The site on this Brevibacillus glutaredoxin poses a mixed chemical problem: a binder has to cover exposed hydrophobic side chains on a helix and nearby loops while satisfying the polar and charged groups beside them. The binder here is an antibody Fv. All structures and binding outcomes are computed, and none is measured.

Target: MANTVIIYTQTTCGPCQEEKMWLTSQQVAFEDRDIRKNDAYFQEAISLGASMTPVTLIKKEDGEDIIIHGFDKEALKEALSL

Starting Fv: VH: QVQLQESGPGLVAPSQSLSITCTVSGFSLSSSIMNWVRQPPGKGLEWLGMILSDGVIFYNSALKSRLSISKDNSKSQVFLKMNSLHTDDTARYYCARLVNMDLAYWGQGTTLTVSS VL: DIVLTQSPASLSASVGETVTITCRASGNIYKNLAWYQQKQGKSPQLLVYYADNLEDGVPSRFSGSGSGTQYSLKINSLQPEDFGSYYCQHQNLTRATFGGGTKLEIK

Computed backbone of the complex, before any changes:
């Protein structure tokens, strides 16, 4: 069972950096999609309902995708069973 | 070469409606994010809204009830419509293309005067 | 919504002088701030993106700086072509906002 974790970020976004550091400390692999460097990532983040970064998309193999807005440690723990 | 060209009616009476067209070339509108910005005479820039490549639209909240943005990818055109015009809507209207979260390409703008 | 307060509203300076224009945000905007130049009768042009990166083709006498809520545009050794209006702009994902502008006039 492999969840795919994608985080939509901006380079100097403080909460984005905090989330990435926390995910790393929990040994969770993730793909960092910088929305300023790729207009497709910008549009993807907006399509997920984002008005700010970070936005975390967790793709479950056998469930619906989970979208987490902002660095929400409790929501991340729940979605990732940590 | 990227080009954006606005065209509109020039002069419109109060309470009527505005329609401005932005015609683009040198890039694919179907993969681009387009914005509308206006500038009243002698005043600053005011963002009006944007339309994403897939057609999703966001508006300036203060003007949302009067604005409509749309596009036609096959004609390479973006449209701005505004209802219930006031003399305060007198401005130069620009379309602009967003690249890497910044308004990198701008048209020349077209002037709208709202006057009886 | 973020409000951008730009100062000064107008500024007179001579060719060769150095000027600084400031933009204060009502909340942390995490360097998501751009600077635009508008010469008389022309459309705006992007100068600086992401607070401190020069757009290609912009002379090195321009520089942006700042973080958090405080941002600045500095123009070293003013040239005749630098006179005009300057705007800061912030983009969140779904909305944009401009500062009130600074008119830079020749003394």
């Amino acid at each position: 069972m492999a969840n795919t974790v994608i985080i939509y970020t901006q380079t100097t976004c403080g909460p984005c950096q905090e989330e990435k550091m926390w995910l790393t400390s929990q040994q969770v692999a993730f793909e960092d999609r910088d929305i300023r460097k790729n207009d497709a990532y910008f549009q993807e983040a907006i399509s997920l309902g984002a008005s700010m970064t970070p936005v975390t998309l967790i793709k479950k193999e056998d469930g619906e995708d989970i979208i987490i807005h902002g660095f929400d440690k409790e929501a991340l723990k729940e979605a990732l069973s940590l | 070469q990227v080009q954006l060209q606005e065209s509109g009616p020039g002069l419109v009476a109060p309470s009527q409606s505005l329609s401005i067209t932005c015609t683009v070339s040198g890039f694919s509108l179907s993969s681009s994010i387009m914005n509308w910005v206006r500038q009243p005479p002698g005043k600053g820039l005011e963002w009006l809204g944007m339309i994403l490549s897939d057609g999703v639209i966001f508006y300036n909240s203060a003007l949302k009830s009067r604005l409509s943005i749309s596009k036609d990818n096959s004609k390479s055109q973006v449209f701005l419509k505004m209802n219930s015009l006031h003399t305060d809507d007198t401005a130069r209207y620009y379309c602009a293309r967003l690249v890497n979260m910044d308004l990198a390409y701008w048209g020349q703008g077209t002037t709208l005067t709202v006057s009886s | 919504d973020i409000v951008l307060t730009q100062s000064p509203a107008s500024l007179s300076a001579s060719v060769g002088e150095t000027v600084t224009i400031t933009c204060r945000a009502s909340g942390n905007i995490y360097k998501n701030l751009a600077w635009y130049q508008q010469k008389q009768g022309k459309s705006p042009q992007l100068l600086v993106y992401y607070a401190d990166n020069l757009e290609d083709g912009v002379p090195s006498r321009f520089s942006g700086s700042g973080s958090g809520t405080q941002y600045s545009l500095k123009i070293n050794s003013l040239q005749p072509e630098d006179f005009g209006s300057y705007y800061c702009q912030h983009q969140n994902l779904t909305r944009a906002t401009f500062g009130g502008g600074t008119k830079l006039e020749i003394k």

Antibody residues are marked HC (heavy chain) or LC (light chain) and numbered sequentially along each chain; unmarked residues belong to the target. Each mutant is built on and compared with the incumbent, the best design so far.

## Mutant 1: HC I57->V and LC L93->F

HC I57, in CDR-H2, has no lasting target contact. LC L93, in CDR-L3, lies against I35, F42, I46, A50, S51 and M52. Computed binding goes up sharply, and both mutations enter the incumbent.

HC V57 stays off the target, while LC F93 keeps the leucine's partners except I46. Elsewhere, LC Y50 reaches C13 and LC N53 hydrogen-bonds to T12. A broad ring plausibly fills this largely hydrophobic patch better, though this pair alone cannot assign the credit.

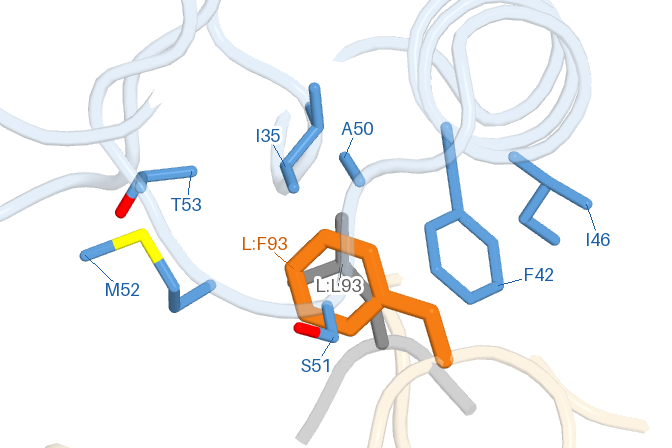
LC L93->F among I35, F42, I46 and M52, with the old side chain gray, the new one orange and target residues blue. Dashes in these pictures mark polar contacts in a single prediction; the text counts only contacts that most of the models share.

## Mutant 2: HC V99->N and LC F93->Y

HC V99, in CDR-H3, only grazes D39, while LC F93 occupies the hydrophobic patch. The pair ranks lower and is dropped.

HC N99 remains marginal. LC Y93 keeps the ring's contacts and hydrogen-bonds to Q10, but LC T94 loses I46. Burying a hydroxyl may cost more than that bond repays, although either mutation could be responsible.

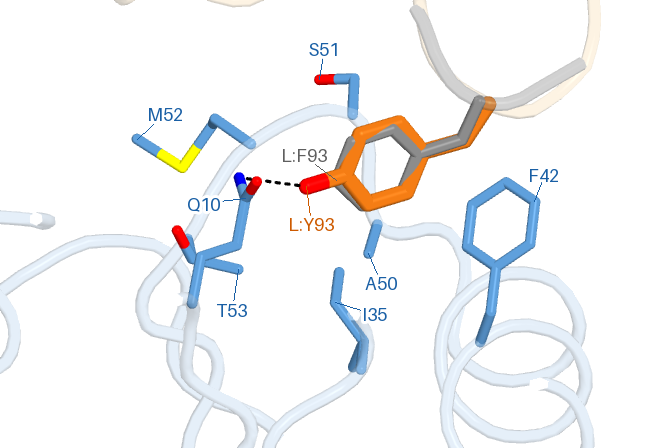
LC F93->Y with Q10, I35, F42 and M52.

## Mutant 3: LC Y49->W

LC Y49 is a framework residue resting against R36. The modelled interaction gets stronger, making this the incumbent.

LC W49 keeps R36 and adds T11, probably because the larger indole can span both.

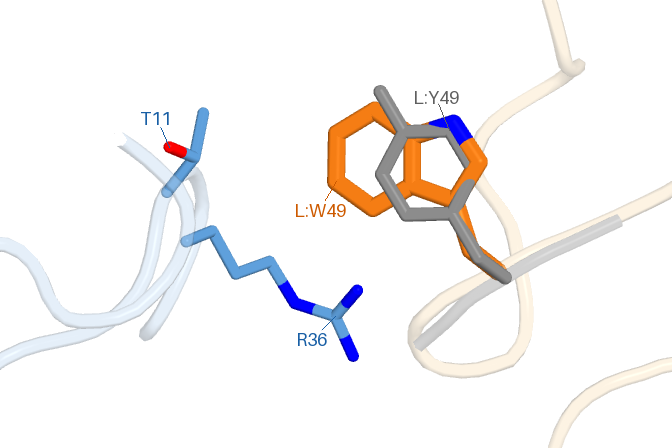
LC Y49->W beside T11 and R36.

## Mutant 4: LC F93->L

This reverts the ring that touches I35, F42, A50, S51 and M52. Computed binding goes down steeply, so the phenylalanine stays.

LC L93 touches the same residues plus I46. HC D54 and LC Y50 gain hydrogen bonds, while some packing on Q10, T11 and Q43 disappears. This isolated change supports LC F93 as the main source of the first gain, and suggests that fit matters more than the number of neighbors.

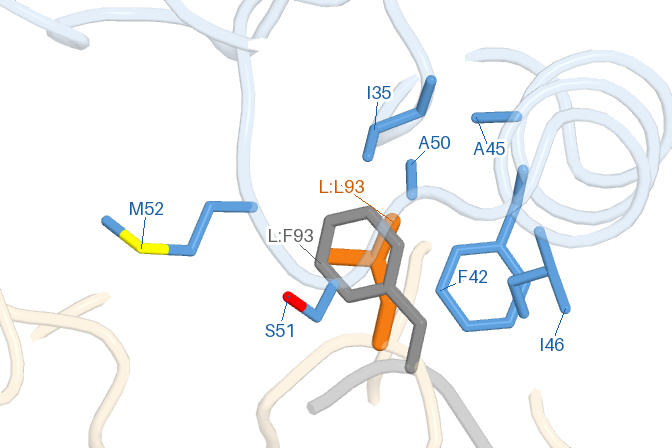
LC F93->L among I35, F42, I46 and M52.

## Mutant 5: LC T94->S

LC T94, in CDR-L3, leans on I46. The mutation is predicted to be advantageous and is carried forward.

LC S94 scarcely reaches I46, but its neighbor LC F93 now contacts A45. Removing the branching methyl may let the ring settle against the helix.

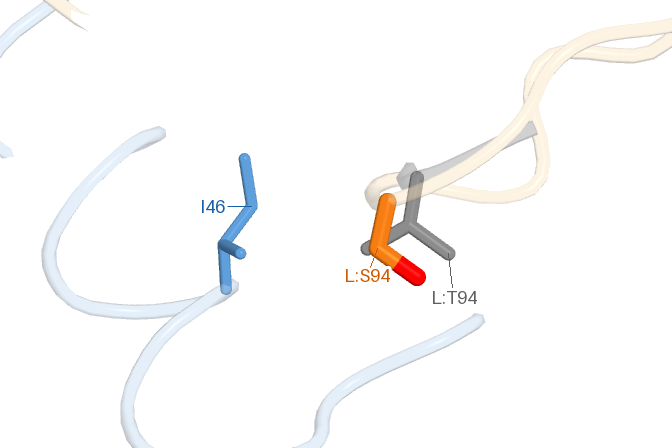
LC T94->S next to I46.

## Mutant 6: HC N100->H

HC N100, in CDR-H3, rests on R36 and uses its backbone to hydrogen-bond with R36 and D39. Computed binding is essentially unchanged, and the incumbent stands.

HC H100 preserves these contacts and adds a hydrogen bond to the R36 backbone. The main chain, common to both residues, probably does the useful work.

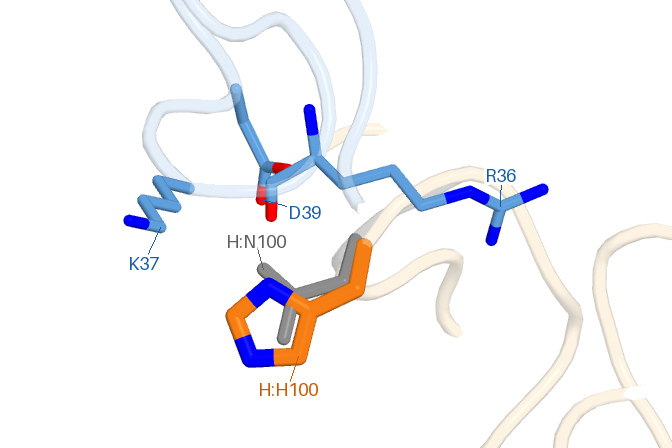
HC N100->H near R36, K37 and D39.

## Mutant 7: HC D54->S

HC D54, in CDR-H2, brushes Q43. The mutation is predicted to be tolerated, without a gain, and is not kept.

HC S54 is equally peripheral, so the charge here seems to matter little.

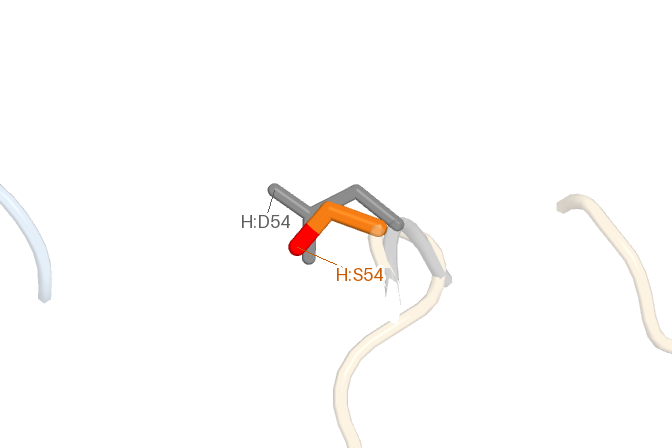
HC D54->S, with no target residue near enough to draw.

## Mutant 8: HC V99->T

HC V99 has only its glancing contact with D39. The mutant ranks level with the incumbent and is set aside.

HC T99 is no more engaged, and HC M101 loses Q10. Threonine's valine-like shape may explain the indifference.

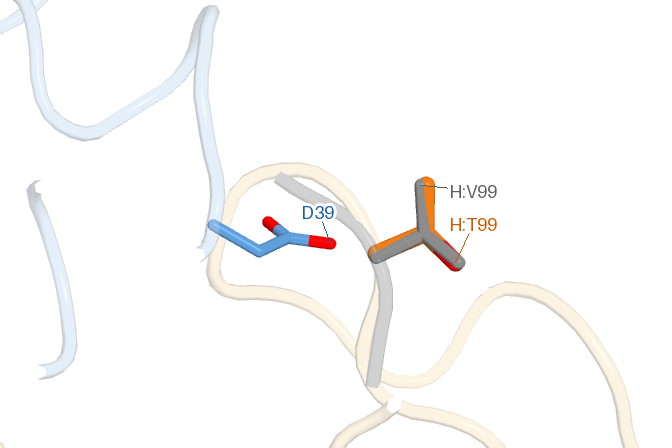
HC V99->T near D39.

## Mutant 9: LC N53->Y

LC N53, in CDR-L2, sits against T12 and hydrogen-bonds to it. The change is predicted to be severely damaging, so the asparagine remains.

LC Y53 still touches T12 but forms no hydrogen bond, and LC W49 loses T11. The short amide apparently suits the threonine hydroxyl in a way that a bulky ring cannot.

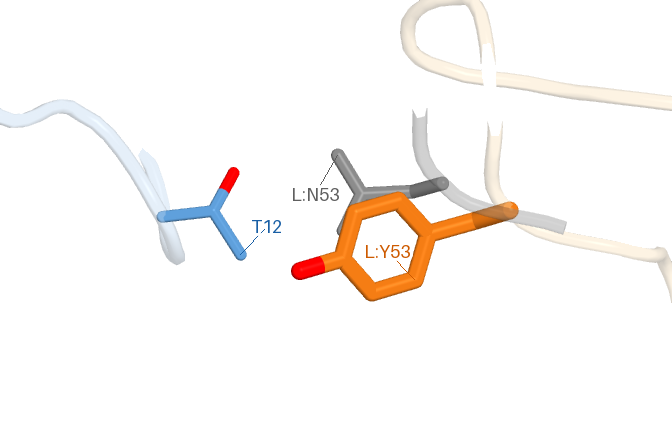
LC N53->Y beside T12.

## Mutant 10: HC N100->H and LC K31->D

HC N100 engages R36 and D39, while LC K31, in CDR-L1, has no persistent contact in the incumbent. The modelled interaction holds steady, and neither mutation is adopted.

HC H100 again adds its bond to the R36 backbone. LC D31 stays clear of the target, which likely explains why reversing the charge has so little effect.

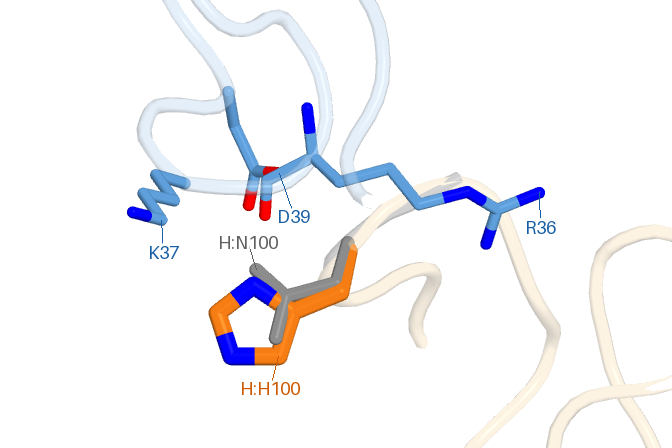
HC N100->H with R36, K37 and D39.

## Mutant 11: HC S30->A and HC N100->H

HC S30, in CDR-H1, makes no regular contact, whereas HC N100 bonds to R36 and D39. Computed binding hardly moves, leaving the incumbent in place.

HC A30 also stays off the target. HC H100 bonds to R36 as before but loses D39, so that particular bond may be dispensable or offset.

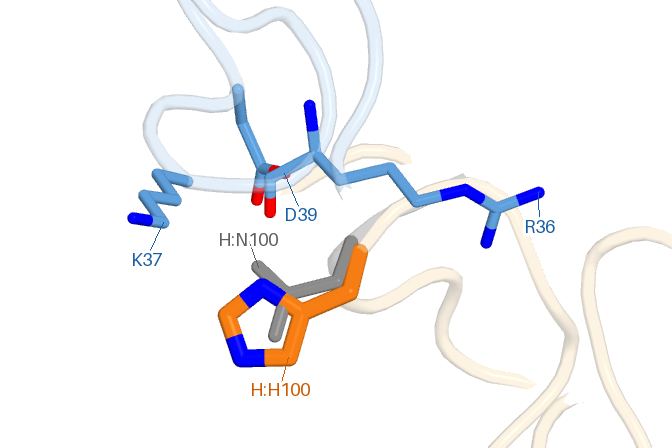
HC N100->H alongside R36, K37 and D39.

## Mutant 12: LC Y50->W

LC Y50, in CDR-L2, lies along Q10, T12 and C13. The modelled interaction gets much weaker, and the mutant is discarded.

LC W50 gains T11 and R36 but gives up C13. LC W49 loses T11, HC M101 loses Q10 and LC Y30 loses M52. The indole seems to fit poorly here, unsettling the surrounding packing.

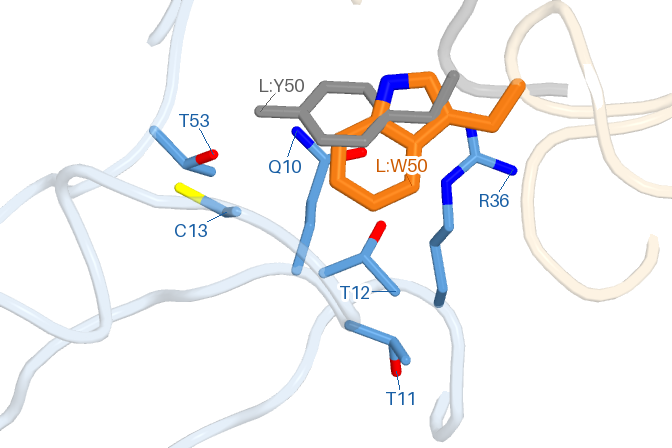
LC Y50->W among Q10, T11, T12, C13 and R36.

## Mutant 13: LC Y30->V

LC Y30, in CDR-L1, covers M52. The mutation is predicted to diminish binding and is not retained.

LC V30 still touches M52, and LC F93 gains T53. The contacts do not explain the loss, though valine offers the methionine less surface than an aromatic ring does.

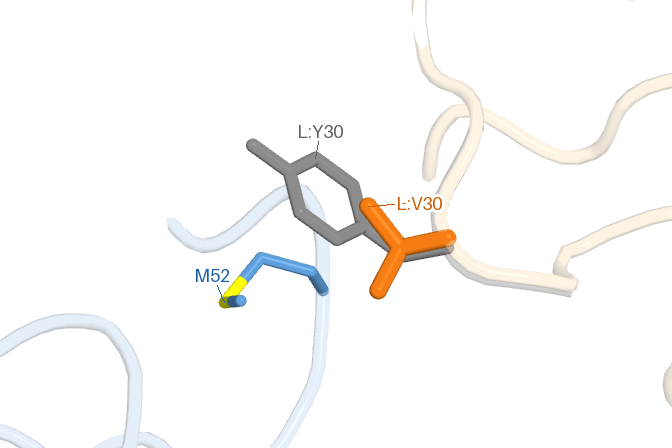
LC Y30->V against M52.

## Mutant 14: HC L52->N

HC L52, in CDR-H2, presses on Q43 and I46 of the helix. This mutant ranks far lower, so the leucine stays.

No reliable bound arrangement emerges, leaving the new contacts unknown. Plausibly, a polar amide is a poor replacement for hydrocarbon against I46.

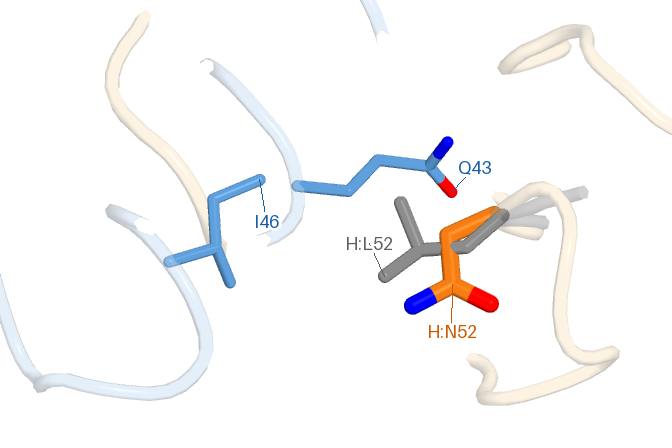
HC L52->N near Q43 and I46, with the mutant laid onto the earlier design's pose.

## Mutant 15: LC Y50->M and LC F93->Y

LC Y50 touches Q10, T12 and C13, and LC F93 spans I35, F42, A45, I46, A50, S51 and M52. Together the mutations are predicted to be highly damaging, and both are dropped.

The binding orientation shifts. LC M50 contacts T12 and R36, losing Q10 and C13. LC Y93 hydrogen-bonds to Q10 and the T53 backbone but leaves F42, A45 and I46. Trading helix packing for polar bonds may be costly, but the effects of the two mutations cannot be separated.

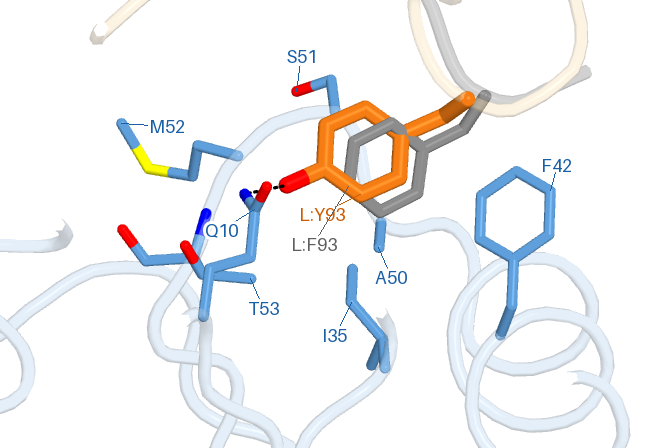
LC F93->Y with Q10, F42, M52 and T53.

## Mutant 16: LC S94->D

LC S94 just skims I46. Aspartate is predicted to be tolerated but brings no improvement, so serine remains.

LC D94 is similarly distant. Like serine, it lacks threonine's β-branch, which fits the idea that this position should leave room.

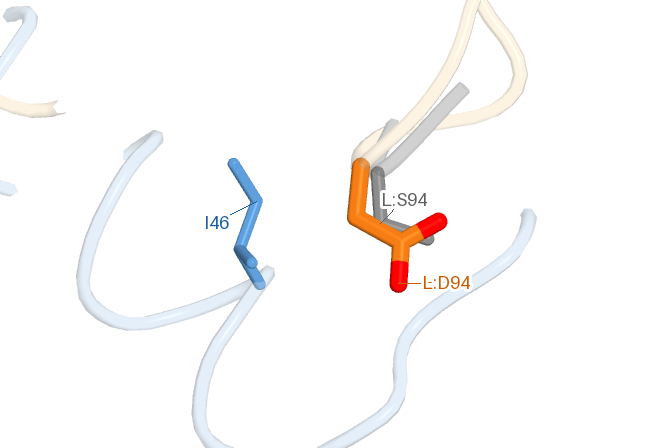
LC S94->D near I46.

## Mutant 17: HC D54->S and HC V57->I

HC D54 grazes Q43, and HC V57 has no stable contact. The pair ranks alongside the incumbent and is not taken up.

HC S54 stays marginal and HC I57 stays off the target. Since HC D54->S alone is neutral, the earlier HC I57->V probably contributes little.

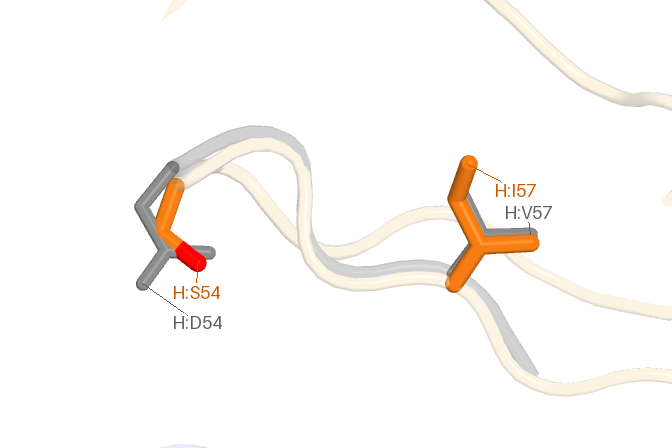
HC D54->S and HC V57->I, with no target residue close enough to draw.

## The resulting design

Mutant 5 is the best overall, carrying HC I57->V, LC Y49->W, LC L93->F and LC T94->S. Its interface is modelled with confidence, and its computed binding is far above the start's.

Final Fv: VH: QVQLQESGPGLVAPSQSLSITCTVSGFSLSSSIMNWVRQPPGKGLEWLGMILSDGVVFYNSALKSRLSISKDNSKSQVFLKMNSLHTDDTARYYCARLVNMDLAYWGQGTTLTVSS VL: DIVLTQSPASLSASVGETVTITCRASGNIYKNLAWYQQKQGKSPQLLVWYADNLEDGVPSRFSGSGSGTQYSLKINSLQPEDFGSYYCQHQNFSRATFGGGTKLEIK

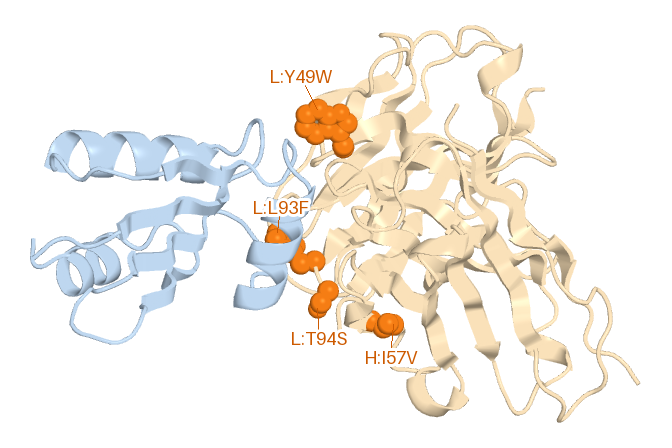
The whole final complex, with the target pale blue, the binder pale orange and side chains that differ from the start as orange spheres.

The predictions favor hydrophobic cover for the patch around I35, F42, I46 and M52: phenylalanine at LC 93, an unbranched β-carbon at LC 94, leucine at HC 52 and tyrosine at LC 30. Along the Q10 to C13 loop they favor specific shapes: tryptophan at LC 49, tyrosine at LC 50 and a hydrogen-bonding asparagine at LC 53. HC I33, F58, L98 and M101 also supply packing, while HC S53 bonds to Q43, LC N32 bonds to Q10 and HC D102 forms a salt bridge with R36, though none of these is tested by mutation.

The changes tried at HC 30, 54, 57 and 100 and at LC 31 make little predicted difference, as does threonine at HC 99. The predictions argue against extra bulk at LC 50 or 53, smaller aliphatic residues at LC 30 or 93, and a polar amide at HC 52. Tyrosine at LC 93 is also suspect, although it is only tested alongside other mutations.